# Swapping residues in an antibody Fv against HypC

The target is the hydrogenase maturation protein HypC, from Actinomycetes.

Target sequence: MCLGELAEVVEAPDGHTALVLARGRTTRVSLLTLDGAVAPGDWLLCHSGFALRRISPQEAHDAAALRATAPDTTPADVTTREEGP

Starting Fv, numbered sequentially along each chain: VH: DVQLQESGPSLVKPSQTLSLTCSVTGDGADKLRVSWIRKFPGNRLEYMGYVTSIDETFYNPSLKSRISITRDTSKNQYYLDLNSVTTEDTATYYCANRTGEYWGQGTLVTVSA VL: DIVLTQSPATLSVTPGNSVSLSCRASQSVEEFVHWYQQKSHESPRLLIKFTTTRLSGIPSRFSGSGSGTDFTLSINSVETEDFGMYFCQQLSELPFTFGGGTKLEIK

Folding the sequences together gives this model.
Amino acid sequence: MCLGELAEVVEAPDGHTALVLARGRTTRVSLLTLDGAVAPGDWLLCHSGFALRRISPQEAHDAAALRATAPDTTPADVTTREEGP
Amino acid sequence: DVQLQESGPSLVKPSQTLSLTCSVTGDGADKLRVSWIRKFPGNRLEYMGYVTSIDETFYNPSLKSRISITRDTSKNQYYLDLNSVTTEDTATYYCANRTGEYWGQGTLVTVSA
Amino acid sequence: DIVLTQSPATLSVTPGNSVSLSCRASQSVEEFVHWYQQKSHESPRLLIKFTTTRLSGIPSRFSGSGSGTDFTLSINSVETEDFGMYFCQQLSELPFTFGGGTKLEIK
């Protein structure tokens, strides 16, 4: 299952691209497939350089929490906040 | 426009916790996201960390488990706690928005016995 | 952590002359570099965001260039109010580290 990447909008200077922060890295994504503008602080689901859809703060929170509780053969994500880049 | 202001003690003893507050006011304050930065004597700037709109945190590895950044959305306030301080934590502490357009005035915190 | 090395550490210039300040990154940061000015007893002031974009209200004598690992802040015809510290910052990868600064002083 390909889950796309959660990203927080950093800057959206026009209607074509946005700068986003995902897993500690700043990247540029295309807004070609979205209707309407995005704003700093919005959350997006991104894949292959495209913003696929907007997600709510609650949905972003739930997705981040799920990754933090991944099943344990190696509990790597349990301490994600402490492992920053 | 937006204004940021740091507040907290100016003197902290070694081994104690340094606690600072960043208050954000003005139009768009509820949309602003804050980073903490400090400037050491000798003009070295250090990015300390930030907290996201979903309360995820990113901390500079140099600060590891000593740092905690939290927020209160109802007050548009951000909080910095730095545990177990030493004299090497003496610095001017700033809050700024993530992309650096707005900075607080900074607060000098001295760690001394 | 990405290390930013600024050079020179101090740059002495006569007002009216032009200067270039260097910022070099330990790995590619693409175009994600900001430039700040900080005068004594003031907070940092953002001049240039993302390598080339001058903020509103910043004089046109300031310009930025570069990409990847090598970045330059240029000041054409330095004025007396330009003296102070200049810092670069990378925003490519957390922690968003700063350079060590360049002091621009009157010759």
């Amino acid at each position: 299952m390909c889950l796309g990447e959660l990203a927080e909008v950093v800057e959206a200077p026009d209607g074509h691209t946005a700068l986003v922060l995902a897993r500690g890295r700043t990247t540029r994504v295309s807004l070609l497939t979205l209707d309407g503008a995005v704003a700093p602080g919005d959350w997006l689901l991104c894949h292959s350089g495209f913003a696929l859809r907007r997600i709510s703060p609650q949905e972003a929170h739930d997705a981040a929490a799920l990754r933090a509780t991944a099943p344990d053969t190696t509990p790597a994500d349990v301490t994600t906040r402490e492992e920053g880049p | 426009d937006v204004q940021l202001q740091e507040s907290g003690p100016s003197l902290v003893k070694p081994s104690q916790t340094l606690s600072l507050t960043c208050s954000v006011t003005g139009d768009g304050a509820d949309k602003l996201r804050v980073s903490w930065i400090r400037k050491f004597p000798g003009n070295r700037l250090e990015y300390m960390g930030y907290v996201t709109s979903i309360d995820e945190t990113f901390y500079n590895p140099s600060l590891k488990s000593r740092i905690s950044i939290t927020r209160d959305t109802s007050k548009n306030q951000y909080y910095l706690d730095l545990n177990s301080v030493t004299t090497e934590d003496t610095a001017t502490y700033y809050c700024a928005n993530r992309t650096g357009e707005y900075w607080g005035q900074g607060t000098l915190v001295t760690v001394s016995a | 952590d990405i290390v930013l090395t600024q050079s020179p550490a101090t740059l002495s210039v006569t007002p009216g002359n032009s200067v270039s300040l260097s910022c070099r990154a330990s790995q590619s940061v693409e175009e994600f570099v900001h430039w700040y000015q900080q005068k004594s007893h003031e907070s940092p002031r953002l001049l240039i965001k993302f390598t080339t974009t001058r903020l509103s209200g910043i004089p046109s004598r300031f310009s930025g260039s570069g990409s990847g690992t090598d970045f330059t802040l240029s000041i054409n015809s330095v004025e007396t109010e330009d003296f102070g510290m200049y810092f670069c910052q990378q925003l490519s990868e957390l922690p968003f580290t700063f350079g060590g600064g360049t002091k621009l002083e009157i010759k």

All structures and binding effects here are computed rather than measured, so they may be mistaken.

## Trial 1: VH S53->N

Problem: VH S53, in CDR-H2, hydrogen-bonds to target W43. With the starting Fv as the template, is S53->N favourable or unfavourable for binding?

Solution: Favourable, by prediction, so this variant becomes the template. Asparagine keeps the bond to W43. Its longer amide side chain may reach that partner more comfortably, though no new contact explains the gain.

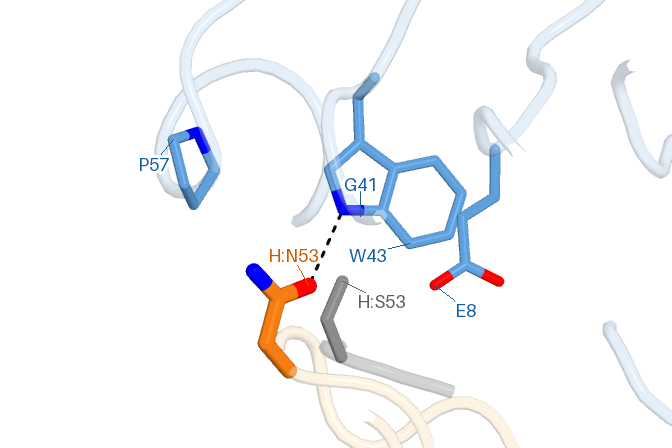
VH S53->N near target E8, G41, W43 and P57, with the old side chain gray, the new one orange and target residues blue. Only one of the repeated predictions is pictured each time, with dashes for its possible hydrogen bonds; the text counts only contacts that most of the models share.

## Trial 2: VH T52->R, VL K49->N and VL F50->G

Problem: VH T52 rests against target W43. VL K49, in the framework, forms a salt bridge with target E11, and VL F50, in CDR-L2, covers E11 and L19. Weaker or stronger: the binder with T52->R, K49->N and F50->G?

Solution: Much weaker, as predicted, and the template stays. The variant cannot be placed reliably on the target, so its contacts are unknown. Crowding at W43, the missing charge and the missing ring could each contribute.

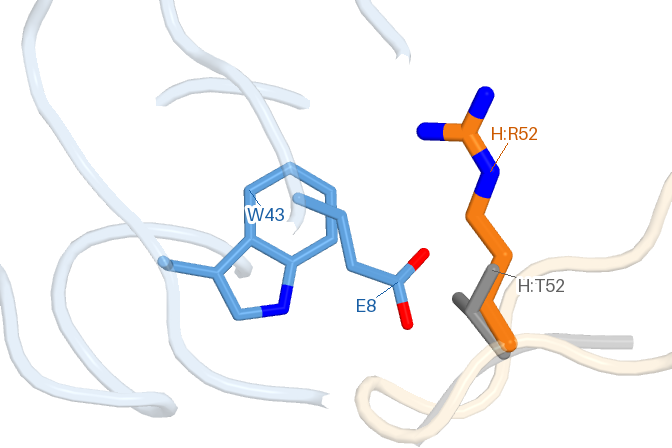
VH T52->R near target E8 and W43.

## Trial 3: VH T52->F, N53->Q and R98->H

Problem: VH T52 and N53 both touch target W43, while VH R98, in CDR-H3, pairs with target E8. Should the combination T52->F, N53->Q and R98->H be avoided?

Solution: Yes, predicted binding drops sharply. The Fv shifts, with F52 now against target E8 and G41 and H98 against V10. Q53 only grazes W43, and R98's salt bridge is gone. The bulky ring may displace CDR-H2, but no swap is tested alone.

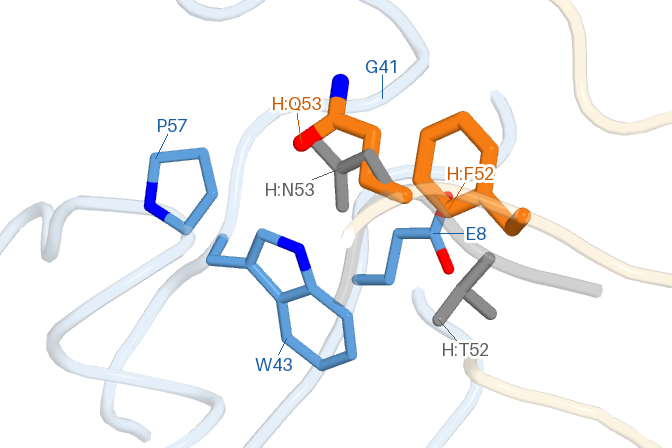
VH N53->Q and T52->F near target E8, G41, W43 and P57.

## Trial 4: VH I54->P

Problem: VH I54 nestles between target W43 and the helix residues P57, A60 and H61. Claim: the I54->P variant and the template bind about equally. True or false?

Solution: False; the variant is predicted to bind worse. Proline loses target P57, and neighbouring VH T52 and N53 lose their hold on W43. Its short, rigid ring probably fills the site less well and distorts the loop.

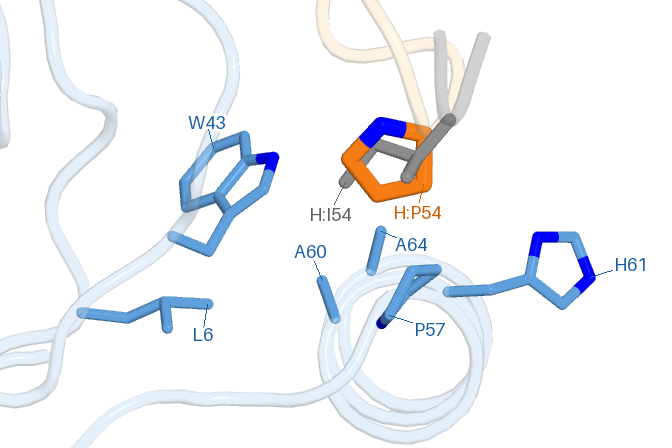
VH I54->P near target W43, P57, A60 and H61.

## Trial 5: VL E93->S

Problem: VL E93, in CDR-L3, makes a salt bridge with target R25. Is E93->S harmful or helpful?

Solution: Neither, by prediction, so the template keeps E93. Serine merely brushes target G24 and R25. The charge pair may be worth little because water competes for both partners.

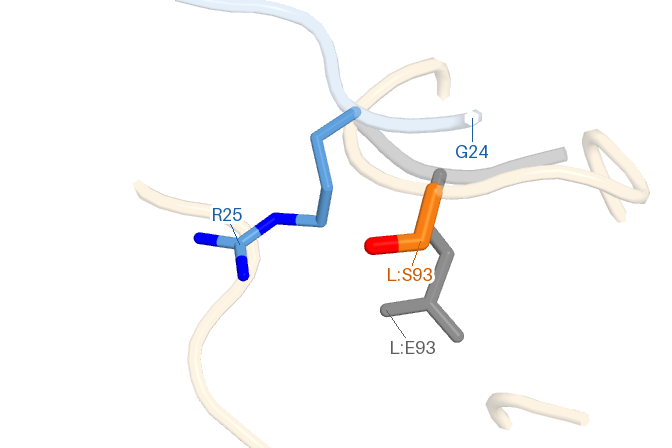
VL E93->S near target G24 and R25.

## Trial 6: VH T52->I, VH Y59->K and VL F96->N

Problem: VH T52 touches target W43, VH Y59 has no lasting contact, and VL F96 leans on target L21. Are T52->I, Y59->K and F96->N together favourable or unfavourable?

Solution: Strongly unfavourable in the prediction. I52 still meets W43, but neither K59 nor N96 holds the target. The Fv moves, and VH N53 loses its W43 bond. Uncovering hydrophobic L21 is a plausible cost, though the swaps cannot be separated.

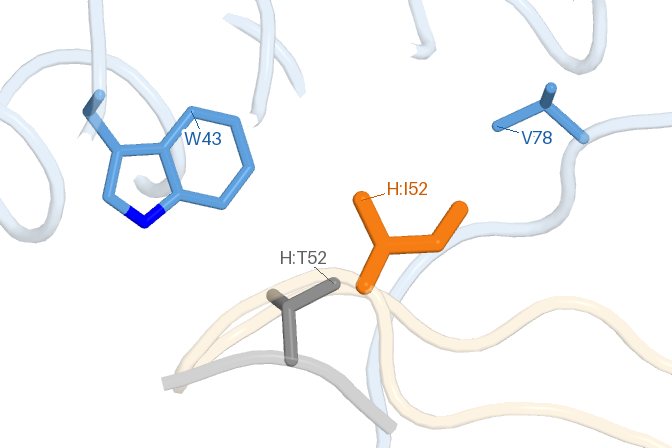
VH T52->I near target W43 and V78, with the old binder superimposed on the new pose.

## Trial 7: VH Y50->M

Problem: VH Y50, in CDR-H2, lies against target L21. Weaker or stronger: the binder with Y50->M?

Solution: Weaker, as modelled. Methionine still reaches L21, but VL F96 no longer does, and a new bond from VH N53 to the target G41 backbone does not compensate. A flat, stiff ring probably organizes this hydrophobic cluster better than a flexible chain.

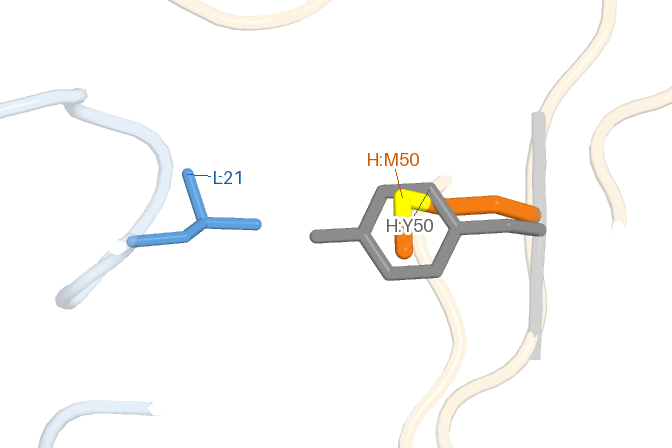
VH Y50->M beside target L21.

## Trial 8: VH R33->N

Problem: VH R33, in CDR-H1, forms a salt bridge with target E8. Should R33->N be avoided?

Solution: Not necessarily; it is predicted to be neutral, and the template is unchanged. Asparagine hydrogen-bonds to E8, which may be an adequate substitute, especially with VH R98 still supplying positive charge.

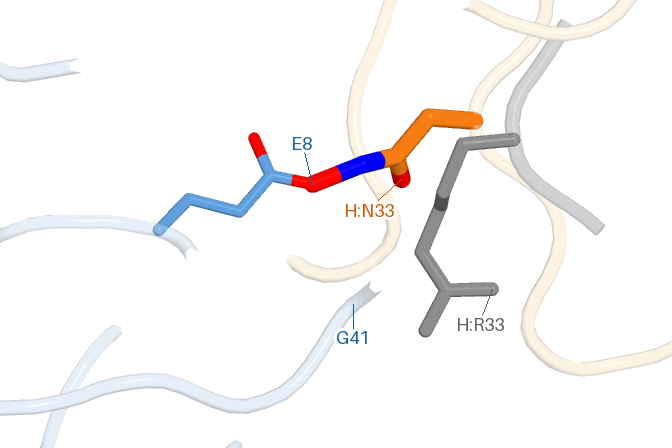
VH R33->N near target E8 and G41.

## Trial 9: VH T99->N

Problem: VH T99, in CDR-H3, only skims target V10. Claim: the T99->N variant and the template bind about equally. True or false?

Solution: False; the variant is predicted to bind better and becomes the template. N99 hydrogen-bonds to the backbone of V10, and VH R98 settles against that residue too. The amide likely reaches a strand backbone group that threonine cannot.

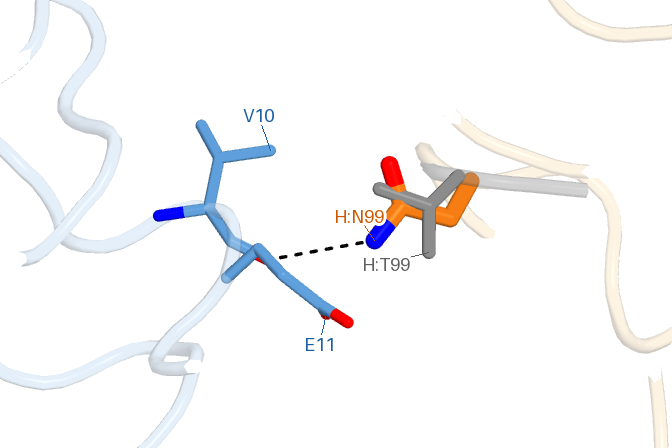
VH T99->N near target V10 and E11.

## Trial 10: VH D55->L

Problem: VH D55, in CDR-H2, makes no persistent contact with the target. Is D55->L harmful or helpful?

Solution: Neither, the prediction suggests, so the template keeps D55. Leucine finds no steady partner either, which probably explains why trading a charge for a hydrophobic group matters so little.

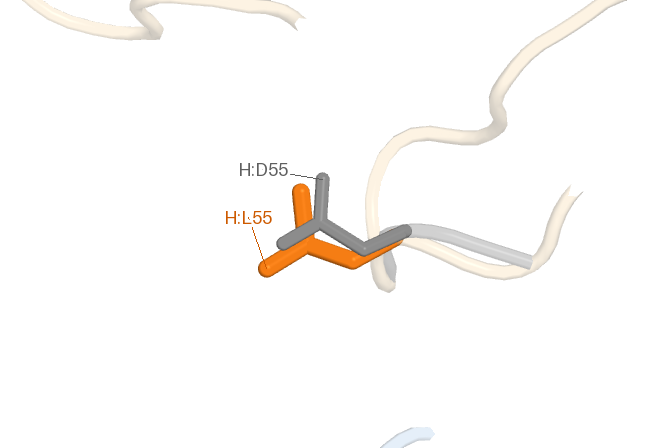
VH D55->L, with no target residue near enough to draw.

## Trial 11: VH D55->L, R98->N and G100->Q

Problem: VH D55 and G100 have no steady target contacts, while VH R98 pairs with target E8 and touches V10. Is the combination D55->L, R98->N and G100->Q favourable or unfavourable?

Solution: Favourable, as computed, and all three swaps enter the template. The Fv shifts: L55 meets target H61, VH K31 reaches G41 and D42, and VH N53 bonds to the G41 backbone. VH E101 also escapes the like charge of target E11. N98 makes only glancing contact and Q100 nothing lasting, so the gain may come from the new seating. D55->L looks neutral alone, and the CDR-H3 swaps are not tested separately.

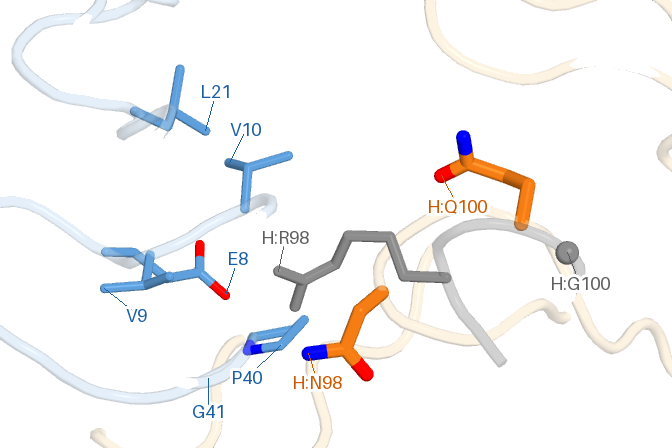
VH R98->N and G100->Q near target E8, V10, P40 and G41.

## Trial 12: VH K31->P

Problem: VH K31, in CDR-H1, touches target G41 and forms a salt bridge with D42. Weaker or stronger: the binder with K31->P?

Solution: Neither, as predicted, and K31 stays. Proline gives up these contacts, but the Fv adjusts and VH L32 takes over at G41, perhaps offsetting the loss.

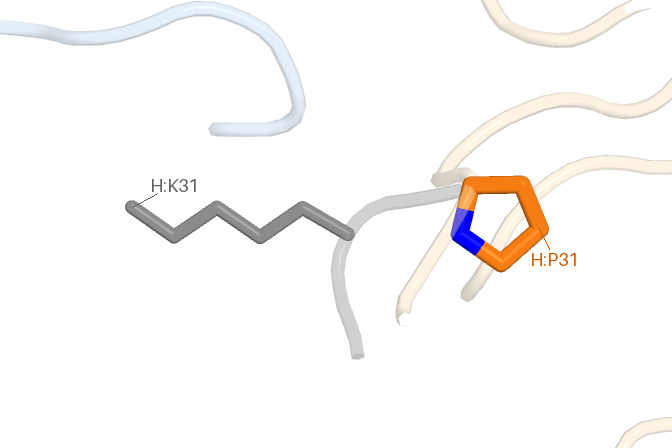
VH K31->P, with the old binder superimposed on the new pose and no target residue near enough to draw.

## Trial 13: VL K49->R

Problem: VL K49 lies against target E11 and pairs with its charge. Should K49->R be avoided?

Solution: Not necessarily; the modelled effect is neutral, and the template keeps lysine. Arginine preserves both interactions, so either long, positive side chain seems to serve. The pose shifts, costing the bonds from VH N53 to target G41 and VH N99 to E11 without evident penalty.

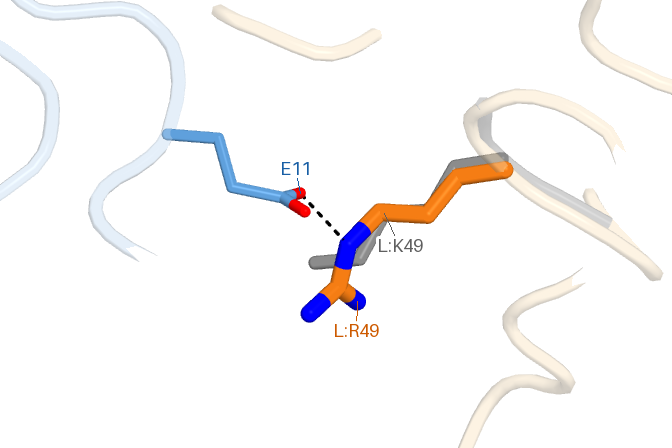
VL K49->R beside target E11.

## Trial 14: VH L55->Q

Problem: VH L55 rests on target H61. Claim: the L55->Q variant and the template bind about equally. True or false?

Solution: True, they are predicted to bind about equally, and L55 remains. Glutamine also rests on H61 despite a shift in pose, suggesting that this spot does not require a hydrophobic residue.

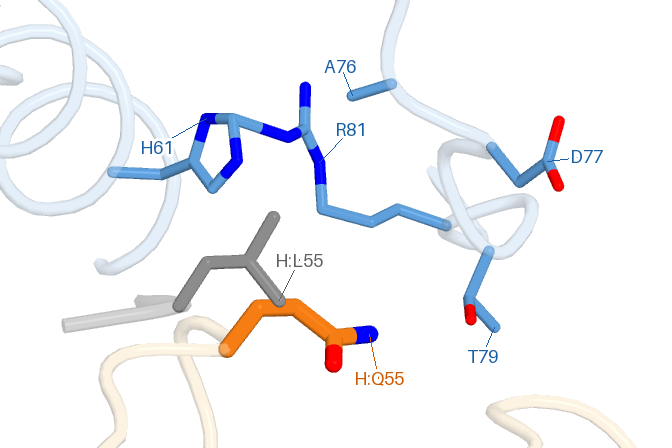
VH L55->Q near target H61, A76, D77, T79 and R81.

## Trial 15: VH T52->S

Problem: VH T52 sits against target W43. Is T52->S harmful or helpful?

Solution: Neither, going by the prediction, so threonine stays. Serine makes only faint contact with target E8 and W43. Staying small may matter more here than packing tightly, although the larger residues were tried only alongside other swaps.

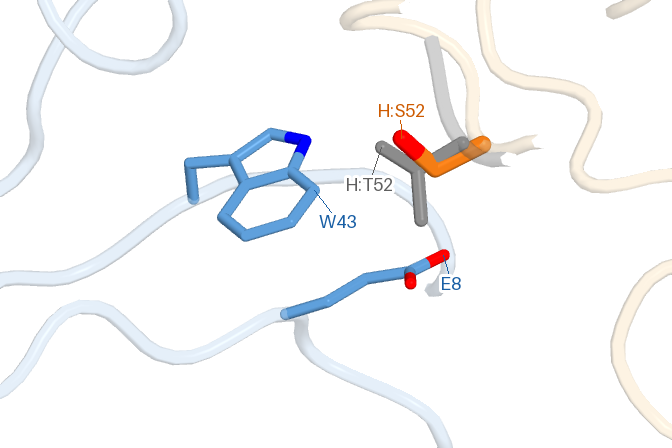
VH T52->S near target E8 and W43.

## Trial 16: VH K31->R, Y50->K and L55->I

Problem: VH K31 contacts target G41 and D42, VH Y50 covers L21, and VH L55 touches H61. Are K31->R, Y50->K and L55->I together favourable or unfavourable?

Solution: Unfavourable, by prediction, and the template stands. In a shifted pose, R31 keeps the D42 salt bridge and bonds to the target P40 backbone, while I55 moves to target E82. K50 leaves L21 to pair with E8. Losing the tyrosine ring is a likely cost, as with Y50->M, but it is not isolated here.

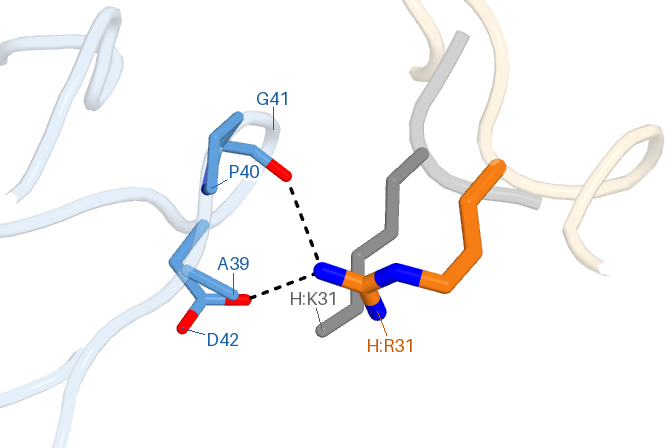
VH K31->R near target A39, P40, G41 and D42.

## The final design and what HypC wants

The best design comes from trial 11 and is predicted to bind far better than the start, with a confidently modelled interface. It carries VH S53->N, D55->L, R98->N, T99->N and G100->Q.

Final Fv: VH: DVQLQESGPSLVKPSQTLSLTCSVTGDGADKLRVSWIRKFPGNRLEYMGYVTNILETFYNPSLKSRISITRDTSKNQYYLDLNSVTTEDTATYYCANNNQEYWGQGTLVTVSA VL: DIVLTQSPATLSVTPGNSVSLSCRASQSVEEFVHWYQQKSHESPRLLIKFTTTRLSGIPSRFSGSGSGTDFTLSINSVETEDFGMYFCQQLSELPFTFGGGTKLEIK

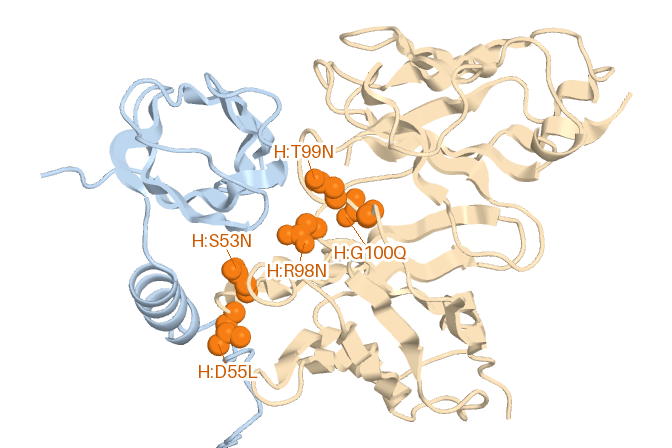
The whole final complex, with the target pale blue, the binder pale orange and side chains that differ from the start as orange spheres.

The predictions favour asparagine at VH 53 and 99, hydrogen-bonding to target W43 and the V10 backbone. They favour shaped hydrophobic contacts too: tyrosine at VH 50 on target L21, and isoleucine at VH 54 between W43 and the helix. VH 52 seems best kept small.

The final model also keeps VL F32, F50 and F96 over target L19 and L21, CDR-L3 backbone bonds to target G24 and T26, and VL E30 and E31 against target R28, though none is tested alone. Lysine or arginine at VL 49 suits target E11. The salt bridges from VH 31, VH 33 and VL 93 appear individually dispensable, VH 98 need not be positive, and VH 55 is tolerant.

The predictions argue against proline at VH 54 and replacing the ring at VH 50. Less certainly, since these swaps come in combinations, they discourage enlarging VH 52 or stripping the rings from VL 50 and 96.